The target is CcmA, a cell shape determination protein from Alphaproteobacteria, and the sequence used here may be just one domain of it.

Target sequence: MEYKSNIQQKDKFKGNYFGTGEMILNGFFEGTIKIDKLYIRESANFIGHITAVEVFVHGNVKADIMTDKLHISSIGTVEGDIIYRSLKIDEGGFLKSSKVIKMSDKSILNNKVSKK

Starting binder, a 74-residue minibinder: SDEDNLPVEERFSNDENGRLKRVRATVDGQTFILDIKDGEPTEPSNFSEDLPPEIREAVRFAKEIARAVYESQQ

Backbone model:
């Protein structure tokens, strides 16, 4: 069963969110998130740390990201350190980073998520 | 070192078929253009062995990212 959470455009969240399923962020999130799929919409701002199976960025992210799939759209911006298995950046997407590390064929995310 | 580079800002341009054609990489205020030929980033025209070592390594890092993005477009 897919679980969906939605943080609306004017909402501001500070803290940690540990769950499964999907989150759609339209507002402001500061802190740590662990989830299966994270959609950062055009109006959204994320600051902190992300662990997810898939991350889709159409808004603004200043965070360290650990994910199996990172997709930065043509209007998305990401600043931070990235650990990934698959990295897709559309034309116009922005990445500013000091460290980008491709995971091995063995998924580190499944191992960490399962044990915690 | 290999784990941490100078921050590299990158913007990506595709050809008409949606394949990565060019990466604009900015390191410490200096811009390097990486044209992609057959999936490989070419050396920027302003690259030289006289650049500081940390700038040279940051350009290599930018090339690695360009390869990863190109591979993802398969």
């Amino acid at each position: 069963m897919e679980y969906k959470s939605n943080i609306q455009q004017k909402d501001k969240f500070k803290g940690n969110y540990f769950g499964t399923g999907e989150m759609i962020l339209n507002g402001f999130f500061e802190g740590t998130i662990k989830i299966d799929k994270l959609y950062i919409r055009e109006s959204a701002n994320f600051i902190g740390h992300i662990t997810a199976v898939e991350v889709f960025v159409h808004g603004n992210v200043k965070a360290d990201i650990m994910t199996d799939k990172l997709h930065i759209s043509s209007i998305g911006t990401v600043e931070g350190d990235i650990i990934y298995r698959s990295l897709k950046i559309d034309e116009g997407g922005f990445l500013k980073s000091s460290k980008v590390i491709k995971m091995s064929d063995k998924s580190i995310l499944n191992n960490k998520v399962s044990k915690k | 070192s290999d784990e941490d580079n100078l921050p590299v800002e990158e913007r990506f341009s595709n050809d008409e078929n949606g394949r990565l054609k060019r990466v604009r990489a900015t390191v410490d205020g200096q811009t390097f253009i990486l044209d992609i030929k057959d999936g490989e980033p070419t050396e920027p025209s302003n690259f030289s062995e006289d650049l500081p070592p940390e700038i040279r390594e940051a350009v290599r890092f930018a090339k690695e990212i360009a390869r990863a993005v190109y591979e993802s477009q398969q």

The site runs from the target's Tyr84 to Lys102, a stretch of strands and loops where hydrophobic side chains mix with several lysines. The binder meets it with its first strand, the loop leading into that strand, and a helix. All structures and outcomes here are computed by modelling, not measured.

Problem: With glutamine in place of the binder's Val8, where is the design predicted to land relative to the starting one?

Solution: Far below it. Val8 sits in the first strand, its backbone hydrogen-bonded to that of the target's Ser97, and with glutamine the binder has no reliable placement. Valine favors strand geometry, so it may help hold that backbone in position.

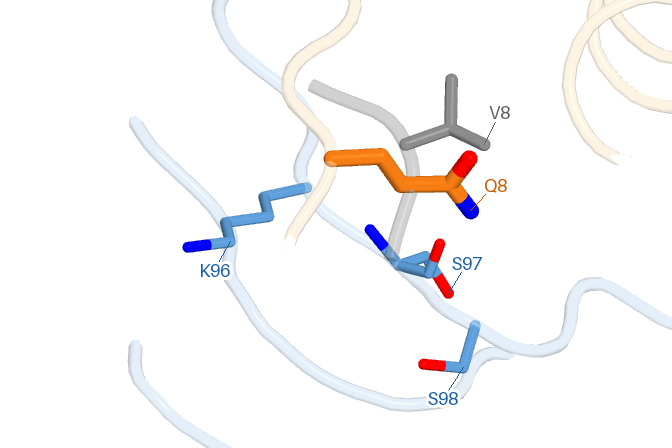
Glutamine in place of Val8, overlaid on the earlier pose near Lys96, Ser97 and Ser98, with the old side chain gray, the new one orange and target residues blue. Here and below, any dashes link polar atoms that lie close in one sampled model; the text goes by what most predictions agree on, which may be fewer bonds.

Problem: Would asparagine in place of the binder's Val8 strengthen the predicted grip?

Solution: No, the predicted grip is much weaker. The pose is again uncertain, and the pairing with the target's Ser97 can no longer be counted on. Asparagine is polar and a poor strand former, either of which could matter.

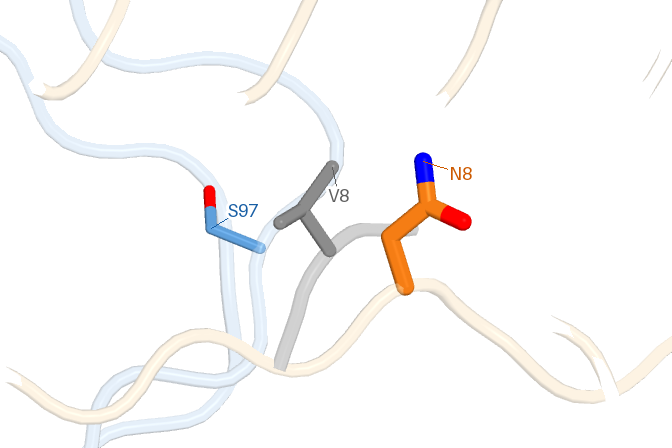
Asparagine in place of Val8, with the target's Ser97.

Problem: Do asparagine in place of the binder's Glu9, tyrosine in place of Phe61 and threonine in place of Val69 reduce predicted binding?

Solution: Yes, predicted binding drops sharply, and no dependable pose remains. Glu9 originally forms a salt bridge with the target's Lys96. On the helix, Phe61 covers the target's Ser97 through Val100, and Val69 rests against its Ile89. The mutations remove a charge and add polarity at two hydrophobic contacts, but their effects cannot be separated.

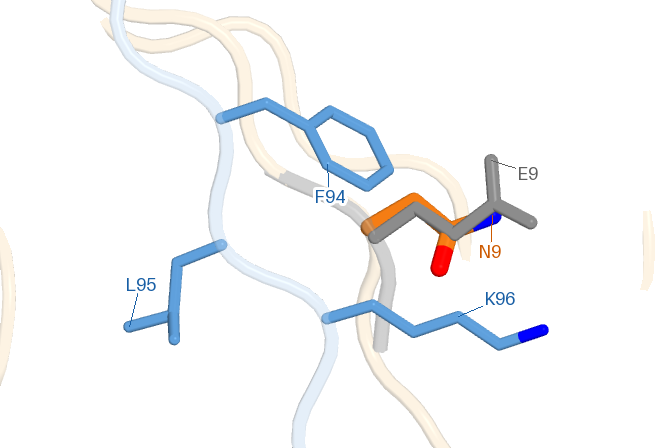
Asparagine in place of Glu9, with the target's Phe94, Leu95 and Lys96.

Problem: How would threonine in place of the binder's Val8, isoleucine in place of Val69 and tyrosine in place of Glu71 change modelled engagement?

Solution: Modelled engagement weakens greatly, leaving the binder's position in doubt. Glu71 has no consistent contact to lose, while the valines meet the target's Ser97 and Ile89. Threonine keeps valine's branched shape but is polar, so position 8 may prefer a nonpolar residue, though either helix mutation could also be responsible.

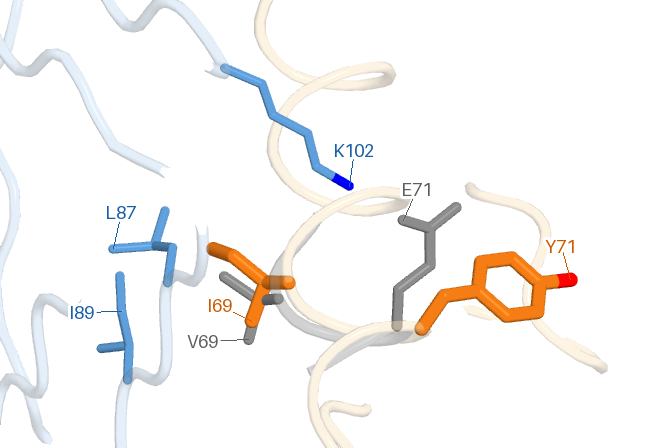
Isoleucine in place of Val69 and tyrosine in place of Glu71, overlaid on the earlier pose near the target's Leu87, Ile89 and Lys102.

Problem: Does predicted binding rise with valine in place of the binder's Pro7, lysine in place of Glu9 and methionine in place of Phe61?

Solution: No, it is predicted to fall steeply. Val7 touches the target's Lys96 as proline does, but Lys9 cannot keep the salt bridge there, and Met61 no longer reaches the target's Ser97. The binder's Asp4 also loses its salt bridge to Lys99, and Asn5 its backbone pairing with Ser98. This design alone cannot apportion the blame.

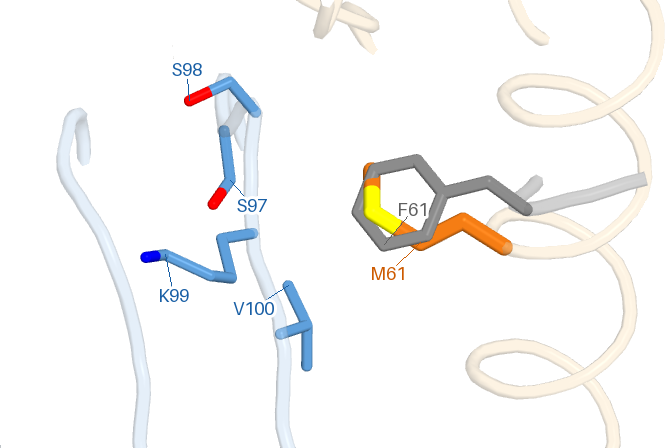
Methionine in place of Phe61, with the target's Ser97, Ser98, Lys99 and Val100.

Problem: Where is a design with phenylalanine in place of the binder's Leu6 and methionine in place of both Phe12 and Glu71 predicted to land?

Solution: Far below the best design so far, with no trustworthy pose. Of the original residues, Leu6 only grazes the target and Glu71 makes no lasting contact. Phe12 lies against the target's Ile89 and pairs with its Gly92 backbone, which makes it a suspect, but an unproven one.

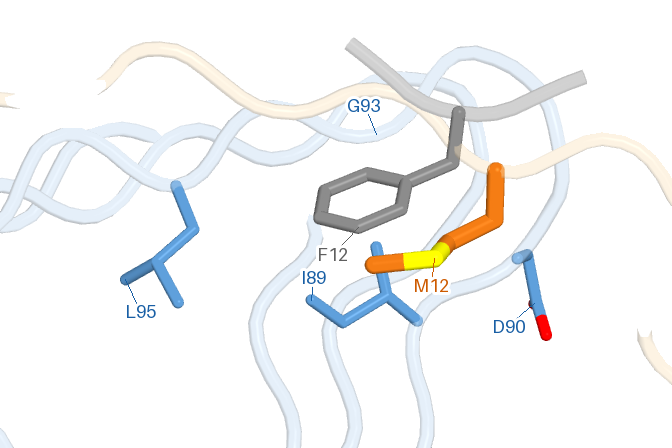
Methionine in place of Phe12, with the target's Ile89, Asp90, Gly93 and Leu95.

Problem: Would lysine in place of the binder's Glu9, on its own, strengthen the predicted grip?

Solution: No, it greatly weakens the predicted grip. Lysine still lies against the target's Phe94 and Lys96, and the binder's Asn5 gains a contact with Ser98, but the salt bridge to Lys96 is gone. Positive charge now faces positive charge, which likely explains the drop and fits the poor showing of both earlier designs that lack Glu9.

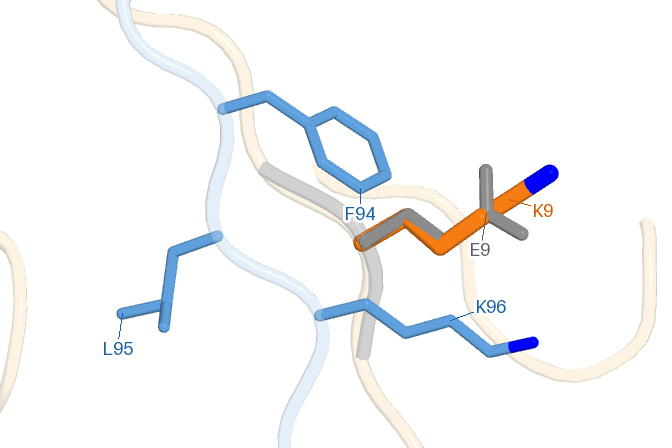
Lysine in place of Glu9, with the target's Phe94, Leu95 and Lys96.

Problem: Does methionine in place of the binder's Phe12, on its own, reduce predicted binding?

Solution: Yes, predicted binding is lower. Methionine keeps both the contact with the target's Ile89 and the backbone hydrogen bond to Gly92, so the contacts do not explain the loss. Its flexible chain may simply be harder to hold still.

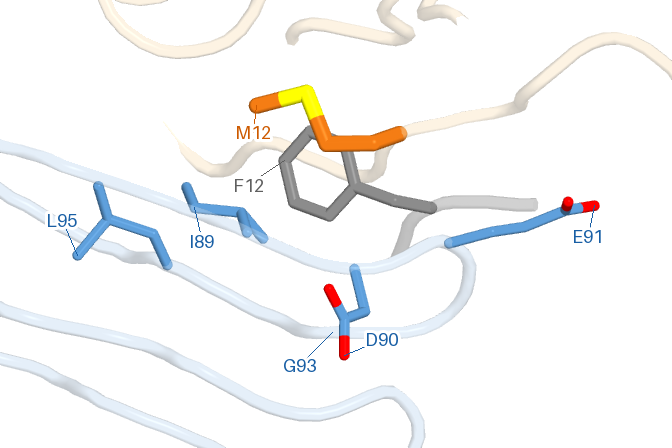
Methionine in place of Phe12, with the target's Ile89, Asp90, Glu91, Gly93 and Leu95.

Problem: How would serine in place of the binder's Asn5 change modelled engagement?

Solution: It weakens modelled engagement. Asn5 hydrogen-bonds to the target's Ser98 through both backbone and side chain, whereas the shorter serine merely brushes it. The neighboring Asp4 also loses its salt bridge to the target's Lys99, suggesting that asparagine helps position this loop.

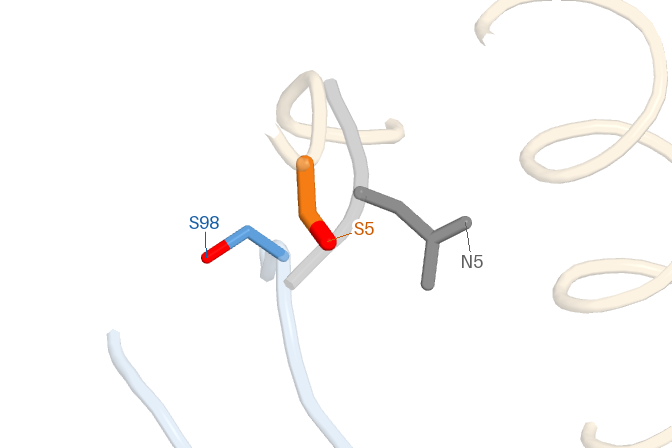
Serine in place of Asn5, with the target's Ser98.

Problem: Does predicted binding rise with valine in place of the binder's Asn5, serine in place of Leu6 and valine in place of Glu10?

Solution: No, predicted binding falls a long way, and the pose becomes unreliable. Valine's side chain cannot reproduce Asn5's hydrogen bonding to the target's Ser98. That may contribute, but so may the mutations at the lightly touching Leu6 and at Glu10, whose backbone pairs with the target's Leu95.

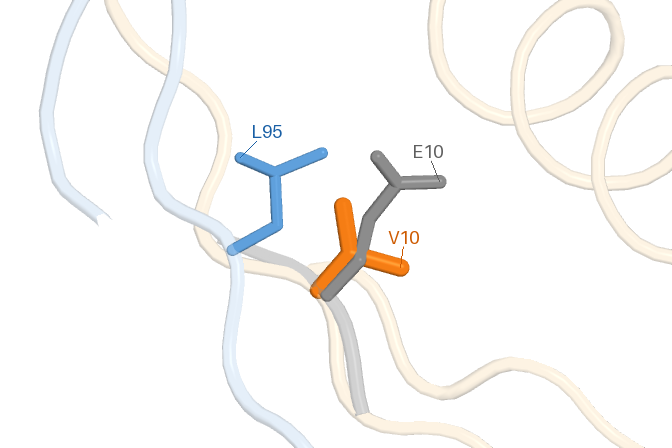
Valine in place of Glu10, with the target's Leu95.

Problem: With threonine in place of the binder's Arg24, where is the design predicted to land?

Solution: Above the starting design, making it the best design so far, and Thr24 carries forward. Position 24 is in the second strand, where neither residue makes steady contact with the target, so the effect appears indirect. The binder's Asp4 no longer sits close to the target's like-charged Asp81, and threonine may also suit the strand better.

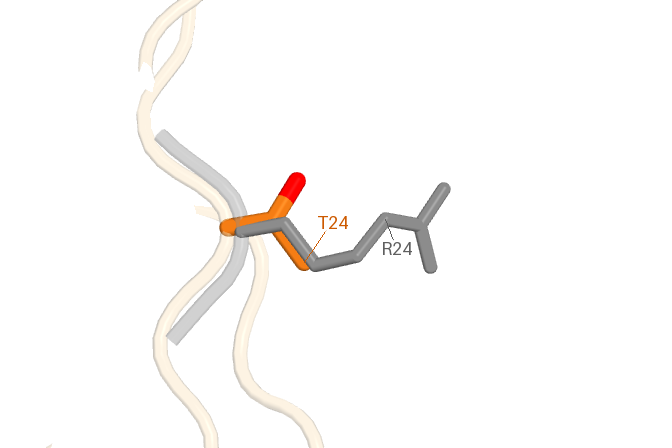
Threonine in place of Arg24, with no target residue near enough to draw.

Problem: Would glutamine in place of the binder's Asp4 strengthen the predicted grip?

Solution: No, predicted binding stays roughly where it is, and Asp4 is kept. Glutamine gives up the salt bridge to the target's Lys99, but hydrogen-bonds to Asp81 and lies against Ser98 and Lys99. The exchange seems about even.

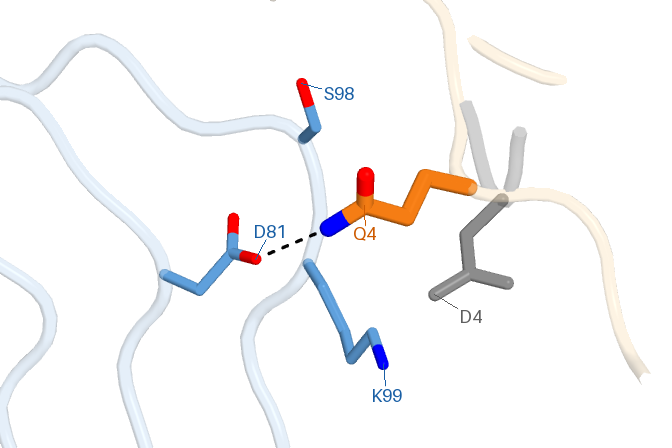
Glutamine in place of Asp4, with the target's Asp81, Ser98 and Lys99.

Problem: Do leucine in place of the binder's Glu10, arginine in place of Phe61 and valine in place of Ile65 reduce predicted binding?

Solution: No, predicted binding increases, and all three carry forward. Leu10 keeps the backbone pairing with the target's Leu95 and puts a hydrophobic side chain beside it. Arg61 trades contact with the target's Ser98, Lys99 and Val100 for a hydrogen bond to the Ser98 backbone, while the smaller Val65 keeps Val100 but lets go of Leu95.

Farther along the binder's helix, Ala68 now meets the target's Tyr84, and Glu71 forms a salt bridge with Lys102. The helix may be seated better, though no single mutation can take the credit.

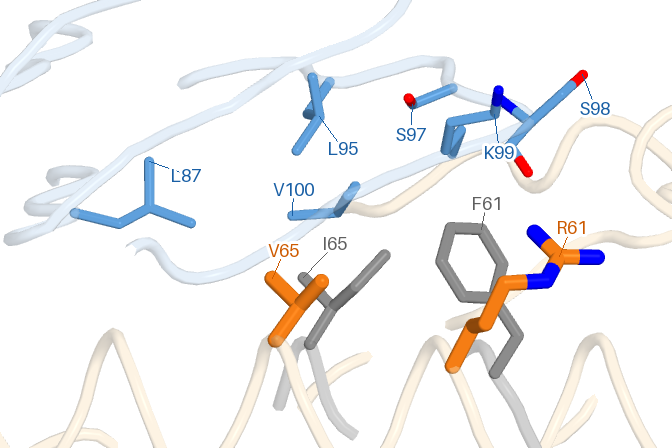
Arginine in place of Phe61 and valine in place of Ile65, with the target's Leu87, Leu95 and Ser97 through Val100.

Problem: How would glutamine in place of the binder's Pro7 change modelled engagement?

Solution: Modelled engagement is much weaker. Glutamine keeps proline's contact with the target's Lys96, reaches Ser97 and adds a hydrogen bond to Glu79, so the contacts do not account for the drop. Proline's rigid ring may shape the entry into the strand, something valine could not do either.

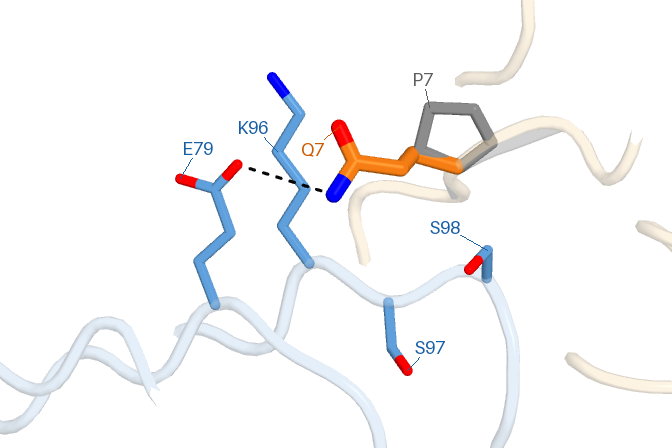
Glutamine in place of Pro7, with the target's Glu79, Lys96, Ser97 and Ser98.

Problem: Does predicted binding rise with methionine in place of the binder's Leu10, leucine in place of Phe12 and phenylalanine in place of Ser72?

Solution: No, it is predicted to fall sharply. Met10 and Leu12 keep their backbone bonds, and Met10 and Val65 gain contact with the target's Leu95. Phe72 lies against the target's Leu87 and Lys88 but loses serine's hydrogen bond to the Leu87 backbone. Swapping that small hydroxyl for a bulky ring is a plausible cause, though it is not tested alone.

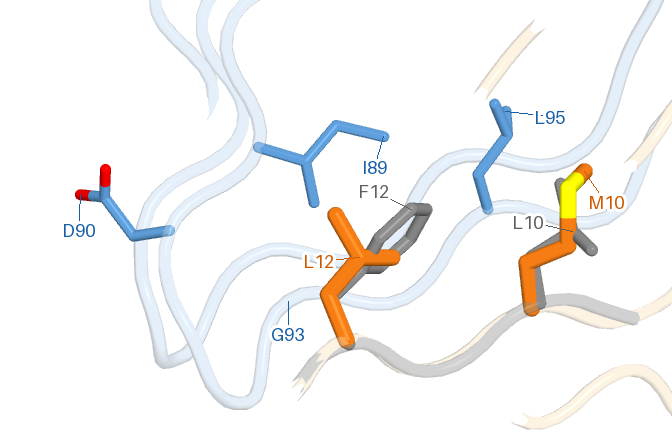
Leucine in place of Phe12 and methionine in place of Leu10, with the target's Ile89, Asp90, Gly93 and Leu95.

Problem: With leucine in place of the binder's Arg61, where is the design predicted to land?

Solution: Above the best design so far, so Leu61 carries forward. The hydrogen bond to the target's Ser98 gives way to close contact with Ser98, Lys99 and Val100. The binder's Val65 reaches Leu95, although Asn5 stops resting against Ser98 and Val69 against Leu87. A neutral, hydrophobic side chain probably suits Val100 and the positive Lys99 better than arginine does.

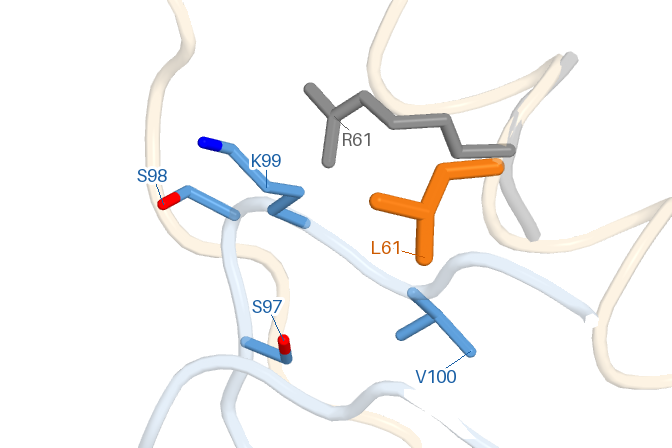
Leucine in place of Arg61, with the target's Ser97, Ser98, Lys99 and Val100.

Problem: Would valine in place of the binder's Phe12 strengthen the predicted grip?

Solution: No, predicted binding is about the same, and Phe12 stays. Valine still touches the target's Ile89 but loses the backbone bond to Gly92. The binder's Arg11 picks up a hydrogen bond to Gly92, while Asn14 leaves Glu91. An aromatic ring seems optional here, and valine's stiffness may explain why it is tolerated better than methionine.

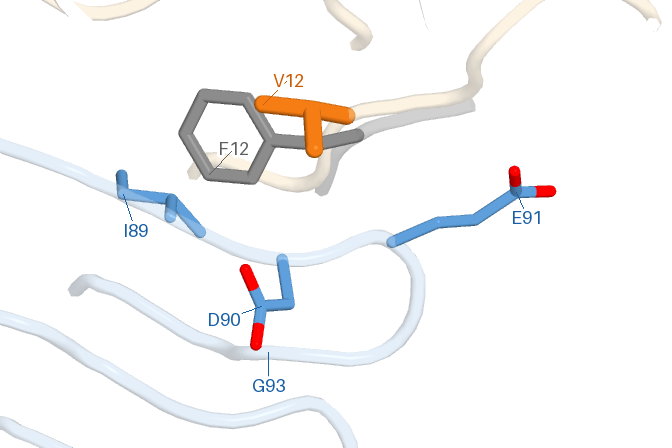
Valine in place of Phe12, with the target's Ile89, Asp90, Glu91 and Gly93.

The best design overall has leucine in place of Glu10, threonine in place of Arg24, leucine in place of Phe61 and valine in place of Ile65. It is predicted to bind far better than the starting design, with a confidently modelled interface.

Final sequence: SDEDNLPVELRFSNDENGRLKRVTATVDGQTFILDIKDGEPTEPSNFSEDLPPEIREAVRLAKEVARAVYESQQ

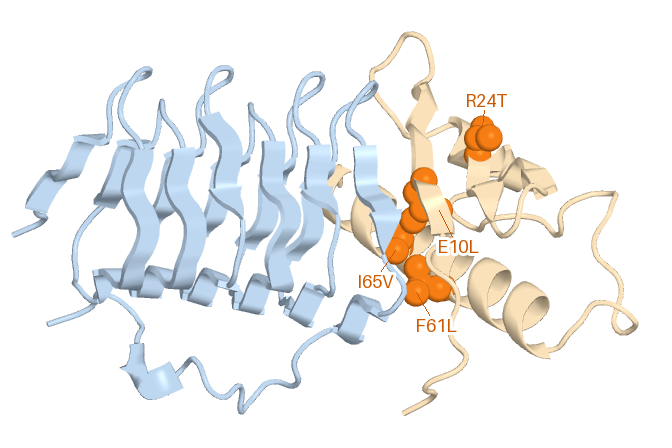
The final complex, with the target pale blue, the binder pale orange and side chains that differ from the start as orange spheres.

For this target, the predictions favor a binder strand that pairs, backbone to backbone, through positions 8, 10 and 12 with the target's Ser97, Leu95 and Gly92. They favor proline at 7, valine at 8, glutamate at 9 opposite the target's Lys96, and phenylalanine or valine at 12 against its Ile89. Asparagine is preferred to serine at 5 and, away from the interface, threonine to arginine at 24.

On the helix, they favor leucine over arginine at 61, beside the target's Lys99 and Val100. The best model also has Leu10, Val65, Ala68 and Val69 covering the target's Leu95, Val100, Tyr84, Leu87 and Ile89, with Glu71 paired to Lys102 and Ser72 bonded to the Leu87 backbone, though none of these positions is tested alone.

The predictions argue against glutamine at 7, polar residues at 8, positive charge at 9 and methionine at 12, and more tentatively against a bulky ring at 72.